# Shaping an antibody Fv against acyl carrier protein

How does an antibody grip a small, acidic protein? Our target, a bacterial acyl carrier protein, offers a largely helical site where alanines and a tyrosine lie among carboxylates, lysines and amides. A binder must cover the nonpolar surface while compensating for the water it strips from the polar groups.

Here is the target: MDVKESVKKIICEQLSVAEEDVVPEASFVDDLGADSLDLVEMIMAMEEAFDVSIADEDAEKIKTVQDAYAYIEAASN

And here is the starting Fv: VH: QVQLVQSGAEVKKPGASVKVSCKAFGYIDDDSTVHWVRQAPGQGLEWVGWIIPSIDITRYAQKFQGRVTMTRDTSISTAYMELSRLRSDDTAVYYCARSEYRGGKALESWGQGTMVTVSS VL: DIQMTQSPSSVSASVGDRVTIACQASQYIKIYLNWYQQRPGKAPQLLIYKASNLHSGVPSRFSGSGSGTDFTLTINSLQPEDFATYYCQQGRDQPLTFGGGTKLEIK

Computed backbone of the complex, before any changes:
Amino acid sequence: MDVKESVKKIICEQLSVAEEDVVPEASFVDDLGADSLDLVEMIMAMEEAFDVSIADEDAEKIKTVQDAYAYIEAASN
Amino acid sequence: QVQLVQSGAEVKKPGASVKVSCKAFGYIDDDSTVHWVRQAPGQGLEWVGWIIPSIDITRYAQKFQGRVTMTRDTSISTAYMELSRLRSDDTAVYYCARSEYRGGKALESWGQGTMVTVSS
Amino acid sequence: DIQMTQSPSSVSASVGDRVTIACQASQYIKIYLNWYQQRPGKAPQLLIYKASNLHSGVPSRFSGSGSGTDFTLTINSLQPEDFATYYCQQGRDQPLTFGGGTKLEIK
Repeated sequence: MDVKESVKKIICEQLSVAEEDVVPEASFVDDLGADSLDLVEMIMAMEEAFDVSIADEDAEKIKTVQDAYAYIEAASN
Repeated sequence: QVQLVQSGAEVKKPGASVKVSCKAFGYIDDDSTVHWVRQAPGQGLEWVGWIIPSIDITRYAQKFQGRVTMTRDTSISTAYMELSRLRSDDTAVYYCARSEYRGGKALESWGQGTMVTVSS
Repeated sequence: DIQMTQSPSSVSASVGDRVTIACQASQYIKIYLNWYQQRPGKAPQLLIYKASNLHSGVPSRFSGSGSGTDFTLTINSLQPEDFATYYCQQGRDQPLTFGGGTKLEIK
């Protein structure tokens, strides 16, 4: 399973959204309805799944599905 | 197909700075990360760092921390690497390379390289 | 840092030969090992990603295997264009690190 598929699966599970709504340009907050707890839990789920530590300053920049794809590809193990 | 075209060769004195550009041509809407890798004459490959152009996040190898800055201009699909306080052992070909979403950080497309020569 | 050790550092071979190049990581990297070919005066080119996956456009005479710490690049039936330097690279941890290279020369 590639990085995009793995990240998309986490987003669907953590935010309780359908796969067809998880498009690259979708905003977690504005388009996918995430609140602050959802974002923290989603970030933690990504950290565990990819064995990566996401600094708070980086987490602030991850606002869309595409941002998450890019960060996880670059930073994950 | 993505092509990466880099700026031309540079000759610098010790203590100067150099800024190398890397412009992407072709289909790039899934371009996630640009890496910089250097190769001293007759030597192997050494990773310098990466930038995620879309969100301006960078990571540098510790050896270059404090001397390298990676930036971008997304309006012209261009990434930059600036290396300061140059010394003779910075003489190398500097490559930009692009990775995609496959995991494992494979460098799939490479620029042609930019020779930076540091001599007094 | 994860150290990548390639062997041999050079090998002489003839067209049609089978050549095997080894790469060893100092730490467990699962399958996050990539192989590159660099012809003289040219940029490296990706051959194999994640240990065994052939990159698009790479001839089937190239193959990769291994996991954990020990990896192998195999070239079956060498062609004239295969005489180049080969590098392995781990993508598990930062800094990304490369092996020292294996120069494949015509005998």

All structures and effects come from computation, not from experiment. Numbering is sequential along each chain; binder residues carry VH or VL, and unmarked residues belong to the target.

At the start, CDR-H2 covers Ala70, Tyr71 and Ala74 and reaches Asp58, Lys61 and Asp67. CDR-H3 meets Val3, Lys4 and Glu73, while VL touches the target's C-terminal end. Each trial alters the best design so far, which we call the reference.

## CDR-H1 and CDR-H2 along the helix

We begin with VH Ser32→Met in CDR-H1, and the predicted effect is positive. Neither side chain holds a lasting target contact, and VL Tyr32 loses its packing against Asn77, so the contacts do not explain the gain. This variant becomes the reference.

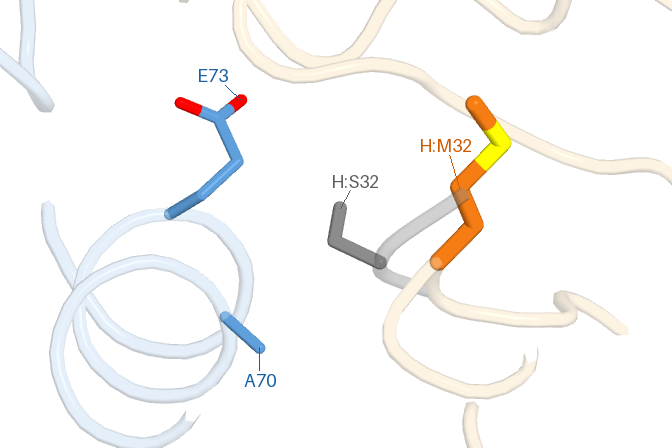
VH Ser32→Met near Ala70 and Glu73, with the old side chain gray, the new one orange and target residues blue. These views use one predicted model apiece and draw its polar contacts as dashes; some don't hold up in repeat predictions, and the text doesn't count them.

Trial 2 is VH Ile55→Tyr in CDR-H2, and predicted affinity decreases sharply. The isoleucine rests against Asp67, whereas the variant has no reliable binding geometry. A long aromatic side chain may simply not fit here.

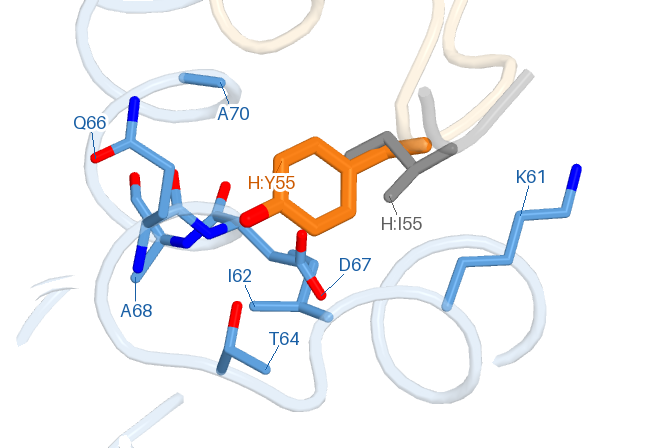
VH Ile55→Tyr, overlaid on the reference pose near Lys61, Asp67 and Ala70.

Trial 3 pairs VH Asp56→Trp in CDR-H2 with VL Arg92→Tyr in CDR-L3, giving a much poorer predicted binder. In the reference, the aspartate's backbone hydrogen-bonds to Lys61 and the arginine grazes Asn77. The variant cannot be placed with confidence, and we cannot say which substitution is responsible.

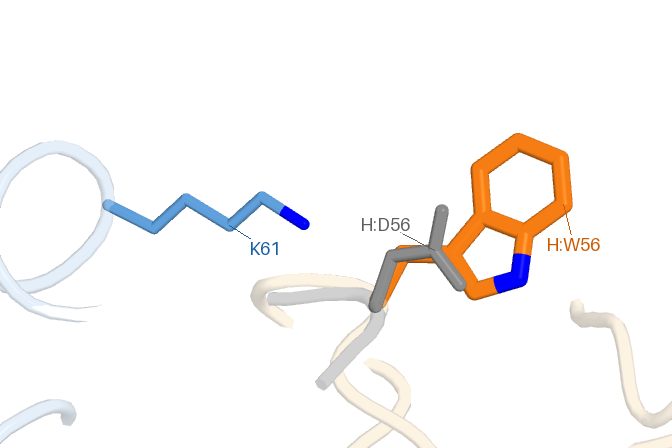
VH Asp56→Trp beside Lys61.

With VH Ile57→Ala, also in CDR-H2, the modelled interface deteriorates severely. The isoleucine spans Asp58, Lys61 and Tyr71; with alanine, no dependable complex emerges. A lone methyl group probably leaves too much of that space empty.

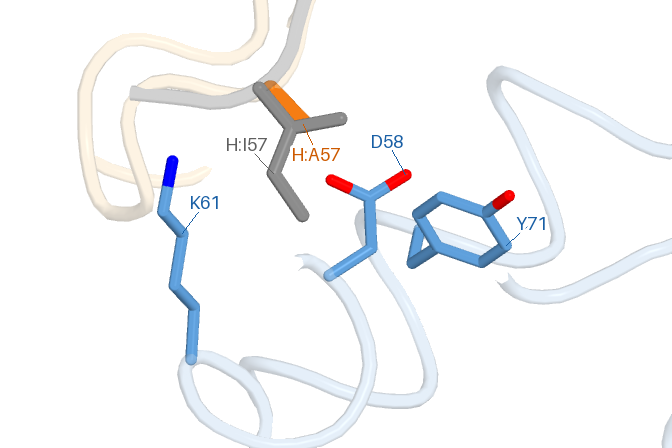
VH Ile57→Ala, overlaid on the reference pose with Asp58, Lys61 and Tyr71.

Back in CDR-H1, VH Asp31→Leu leaves predicted affinity essentially unchanged. The aspartate touches Gln66 but lies near the like-charged Asp67; leucine engages neither. Hydrogen bonds appear from VH Ser54 to Asp67, VH Tyr101 to Val3 and VH Lys105 to Glu73, while those from VH Asp56 to Lys61 and VH Arg59 to Tyr71 vanish. Gains and losses plausibly cancel, and the reference keeps its aspartate.

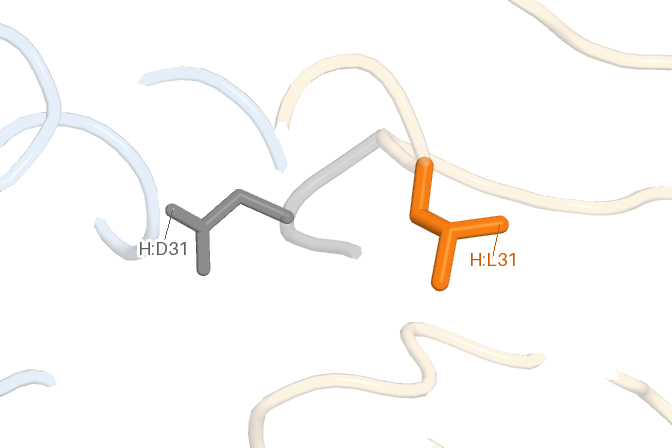
VH Asp31→Leu, with the reference overlaid on the new pose and no target residue close enough to draw.

Trial 6 combines VH Thr33→Val in CDR-H1 with VH Ile55→Trp, and it underperforms badly in silico. The original residues brush Ala74 and lean on Asp67, respectively; the variant's placement is uncertain. This echoes the tyrosine at VH position 55, although the valine may contribute.

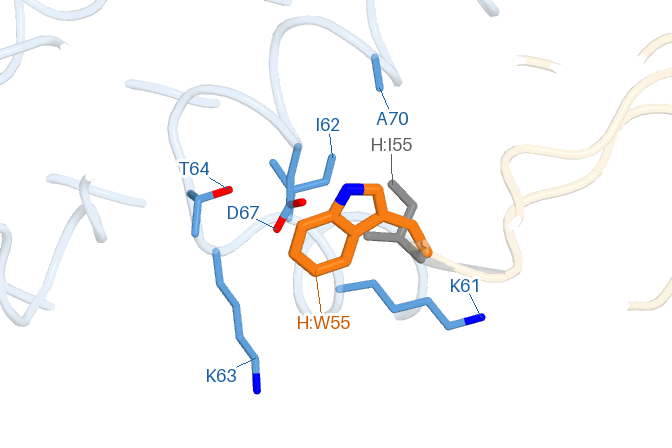
VH Ile55→Trp, overlaid on the reference pose near Lys61, Asp67 and Ala70.

## CDR-H3 beside Glu73

For VH Gly103→Phe, the predicted effect is strongly negative. The glycine has no persistent contact in the reference, and the variant yields no trustworthy pose, so contacts tell us little. Perhaps the loop needs glycine's backbone freedom, or lacks room for a ring.

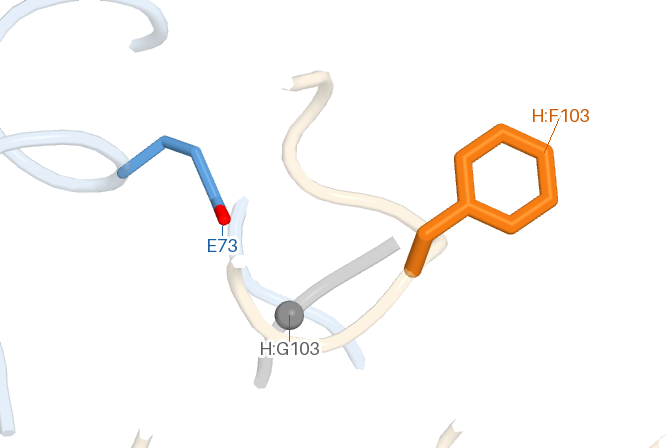
VH Gly103→Phe, overlaid on the reference pose beside Glu73.

Next door, VH Arg102→Ser outperforms the reference in silico. The arginine only skims Glu73, and serine makes no sustained contact. A positive charge might seem ideal against an acidic target, but a long, flexible side chain without a salt bridge may cost more than it returns. The serine joins VH Met32 in the reference.

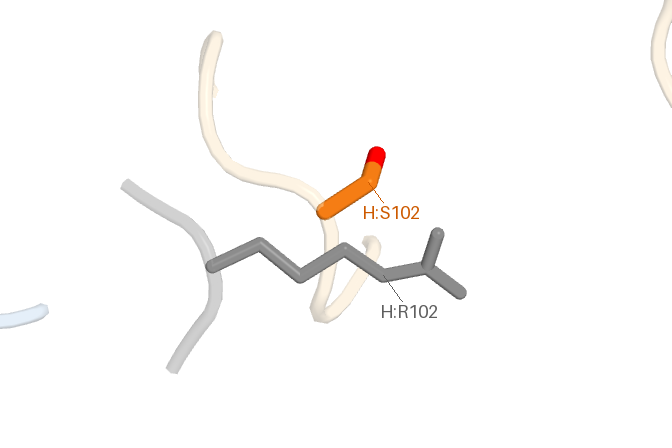
VH Arg102→Ser, with no target residue near enough to show.

## The loops around Lys61, Gln66 and Ala74

Trial 9 joins VH Asp31→Leu to VL Gln94→Asp in CDR-L3, and predicted affinity decreases steeply. The leucine gives up a hydrogen bond and packing with Gln66. VL Gln94 hydrogen-bonds to the backbone of Ala74, which its replacement hardly reaches. The binder also shifts, gaining some contacts but parting VH Ile52 from Ala74. Leucine alone was neutral in an earlier reference, so suspicion falls on the VL substitution, without proof.

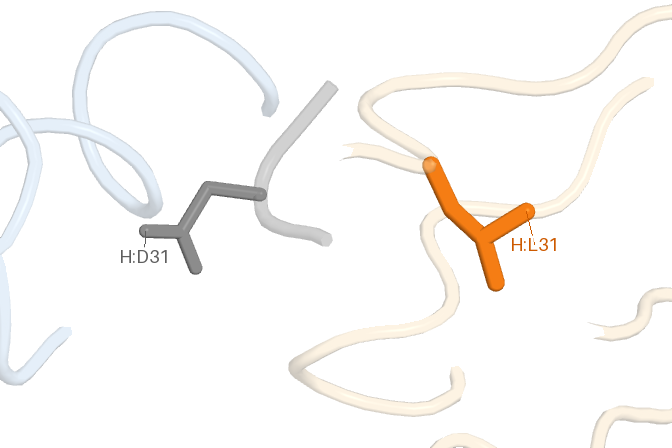
VH Asp31→Leu, with the reference superposed on the new pose and no target residue within drawing range.

VH Asp56→Thr makes a far poorer predicted binder. The aspartate bonds to Lys61 through its backbone, which threonine could in principle do too, yet no convincing complex results. A β-branched side chain may disfavor the local shape of CDR-H2.

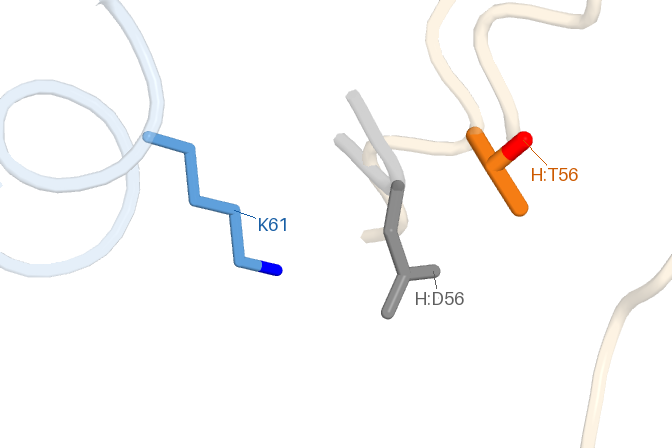
VH Asp56→Thr beside Lys61.

With VH Ile57→Val, the modelled interface deteriorates. Valine retains Asp58, Lys61 and Tyr71 but loses Ile62, which isoleucine reaches in this reference; elsewhere, VH Asp31 picks up Ala70. The penalty is milder than with alanine, suggesting that nonpolar volume matters here.

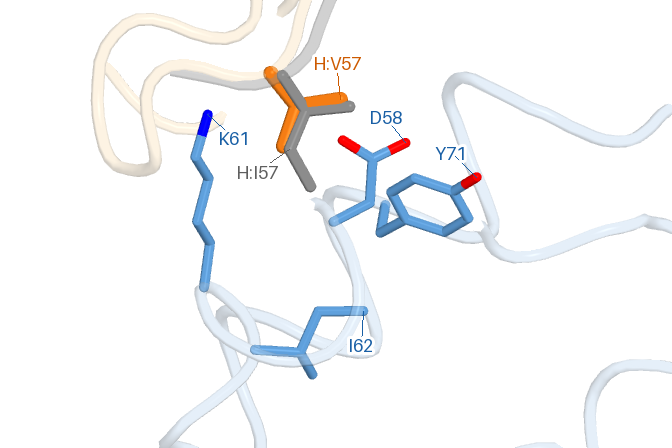
VH Ile57→Val among Asp58, Lys61, Ile62 and Tyr71.

Trial 12, VH Trp50→Leu in CDR-H2, has a large negative predicted effect. The indole covers Ala74 and Ala75, while the leucine variant finds no well-defined pose. Alanines protrude so little that the binder probably has to supply the broad surface.

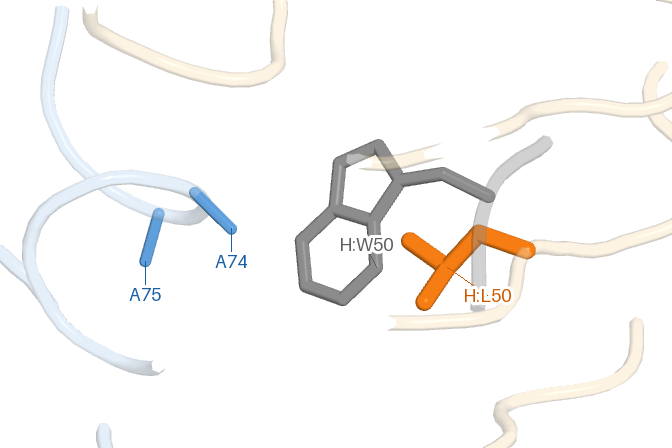
VH Trp50→Leu beside Ala74 and Ala75.

In CDR-L3, VL Gln94→Thr underperforms in silico by a wide margin. The hydrogen bond to the Ala74 backbone disappears, as do the contacts of VH Trp50 with Ala75 and VH Ile57 with Ile62. Threonine can donate a hydrogen bond, but is presumably too short to deliver this one.

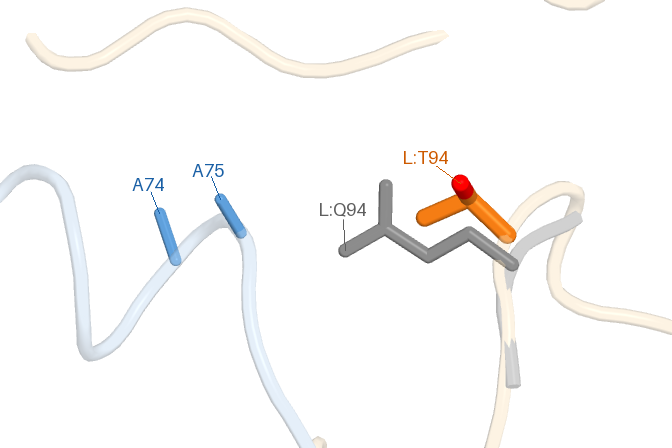
VL Gln94→Thr near Ala74 and Ala75.

When VH Asp31→Ala accompanies VH Trp50→Leu, the modelled interface deteriorates greatly. The alanine touches Gln66 without hydrogen-bonding, and the leucine keeps Ala74 but not Ala75. The pose moves, and VH Ile52 loses Tyr71. Since the leucine is damaging alone, it could account for this result.

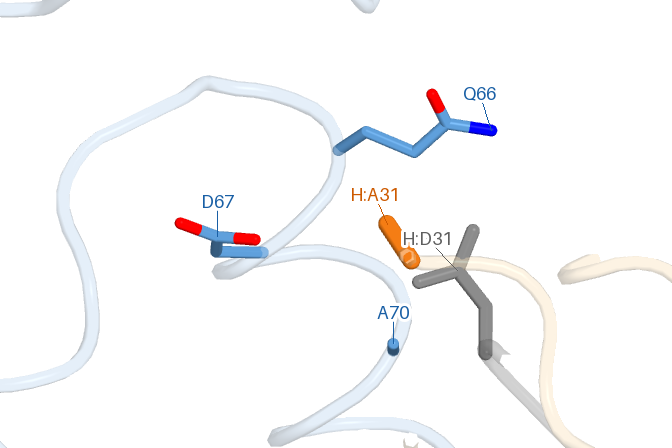
VH Asp31→Ala with Gln66, Asp67 and Ala70.

Trial 15 is VL Gln94→Val, and predicted affinity decreases markedly. The hydrogen bond to Ala74 gives way to a glancing touch, with no other contact changes. Aspartate, threonine and valine all lose this bond, which argues for glutamine's combination of reach and an amide.

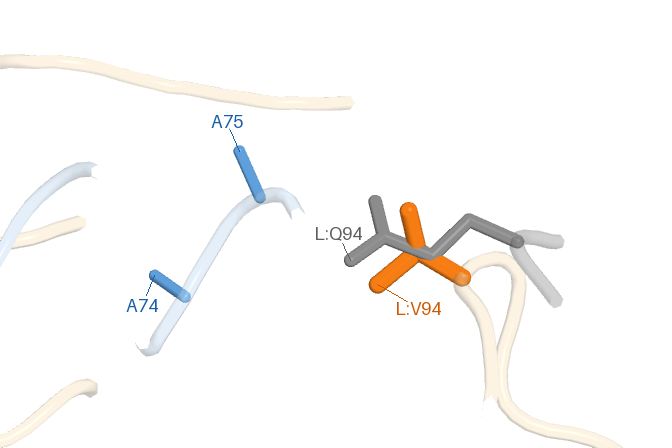
VL Gln94→Val near Ala74 and Ala75.

In CDR-H2, VH Ile52→Ser gives a much poorer predicted binder. The isoleucine lies across Ala70, Tyr71 and Ala74, and the serine variant has no credible placement. A small hydroxyl side chain seems ill suited to covering this nonpolar patch.

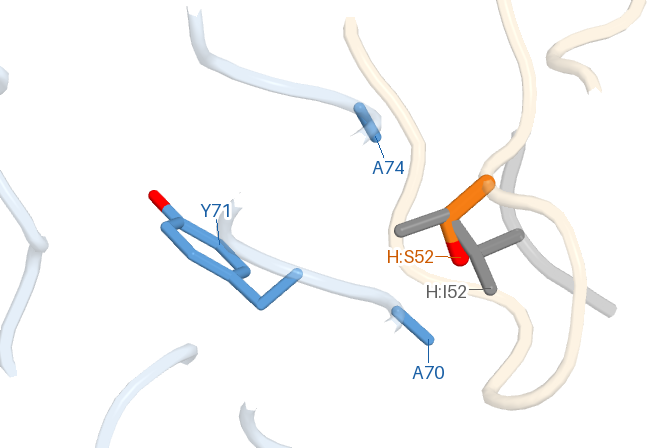
VH Ile52→Ser facing Ala70, Tyr71 and Ala74.

## CDR-H3 and the target's N-terminus

Trial 17 combines VH Glu100→Leu with VH Ser102→Glu, and the modelled interface improves. Neither old residue holds a lasting contact. The leucine just brushes Glu73, while the new glutamate lies against Asp2, hydrogen-bonds to the backbone of Val3 and uses its own backbone to bond with Glu73. VH Tyr101 gains packing with Lys4, though the contacts of VH Trp50 with Ala75 and VH Ile57 with Ile62 go.

A backbone NH is a good partner for a carboxylate, so the new bonds may outweigh repulsion from nearby Asp2 and Glu73. We cannot divide the credit between the substitutions, and both are kept.

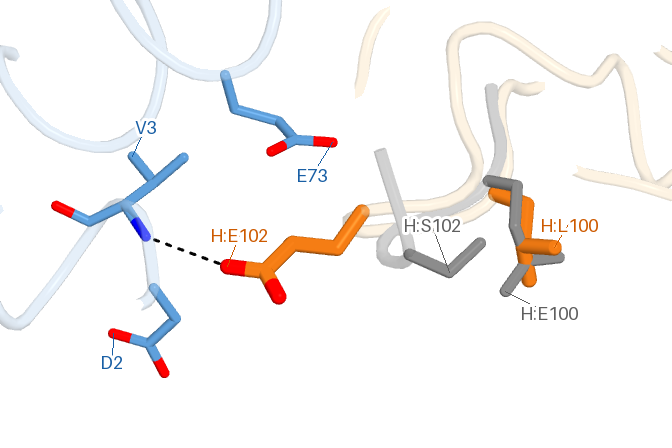
VH Glu100→Leu and VH Ser102→Glu near Asp2, Val3 and Glu73, with the reference overlaid on the new pose.

## The whole interface

The best design carries VH Ser32→Met, VH Glu100→Leu and VH Arg102→Glu, the last reached by way of serine. It is a far better predicted binder than the start, with a confidently modelled interface in which VH Met32 now rests against Glu73.

Its sequence is: VH: QVQLVQSGAEVKKPGASVKVSCKAFGYIDDDMTVHWVRQAPGQGLEWVGWIIPSIDITRYAQKFQGRVTMTRDTSISTAYMELSRLRSDDTAVYYCARSLYEGGKALESWGQGTMVTVSS VL: DIQMTQSPSSVSASVGDRVTIACQASQYIKIYLNWYQQRPGKAPQLLIYKASNLHSGVPSRFSGSGSGTDFTLTINSLQPEDFATYYCQQGRDQPLTFGGGTKLEIK

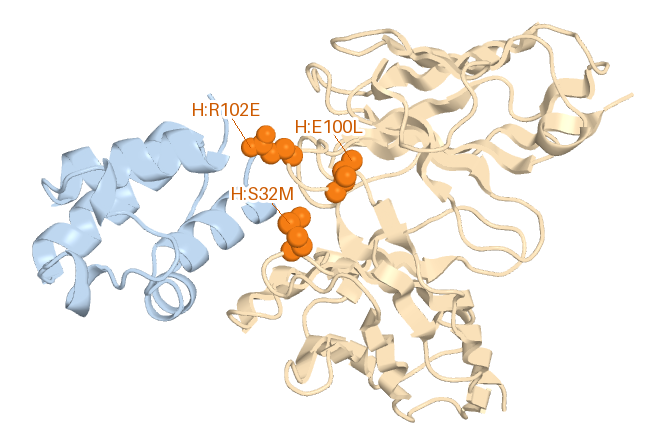
The final complex, with the target pale blue, the binder pale orange and side chains that differ from the start as orange spheres.

So what does this target want? The predictions favor a closely fitted nonpolar core in CDR-H2: broad VH Trp50 over Ala74, VH Ile52 across Ala70, Tyr71 and Ala74, VH Ile57 against Lys61 and Tyr71, and compact VH Ile55 beside Asp67.

Around that core, they favor polar side chains long enough to reach the target's backbone, such as VH Glu102, installed together with VH Leu100. They also favor keeping VL Gln94, although its bond to Ala74 is not among the final design's main contacts. The salt bridge from VH Arg59 to Asp58 is present in both the starting and final designs, but is never tested directly.

The predictions discourage shrinking the core, placing aromatics at VH position 55 or 103, and replacing VH Asp56. On this acidic surface, fit and well-placed hydrogen bonds appear to be a better guide than opposite charge alone.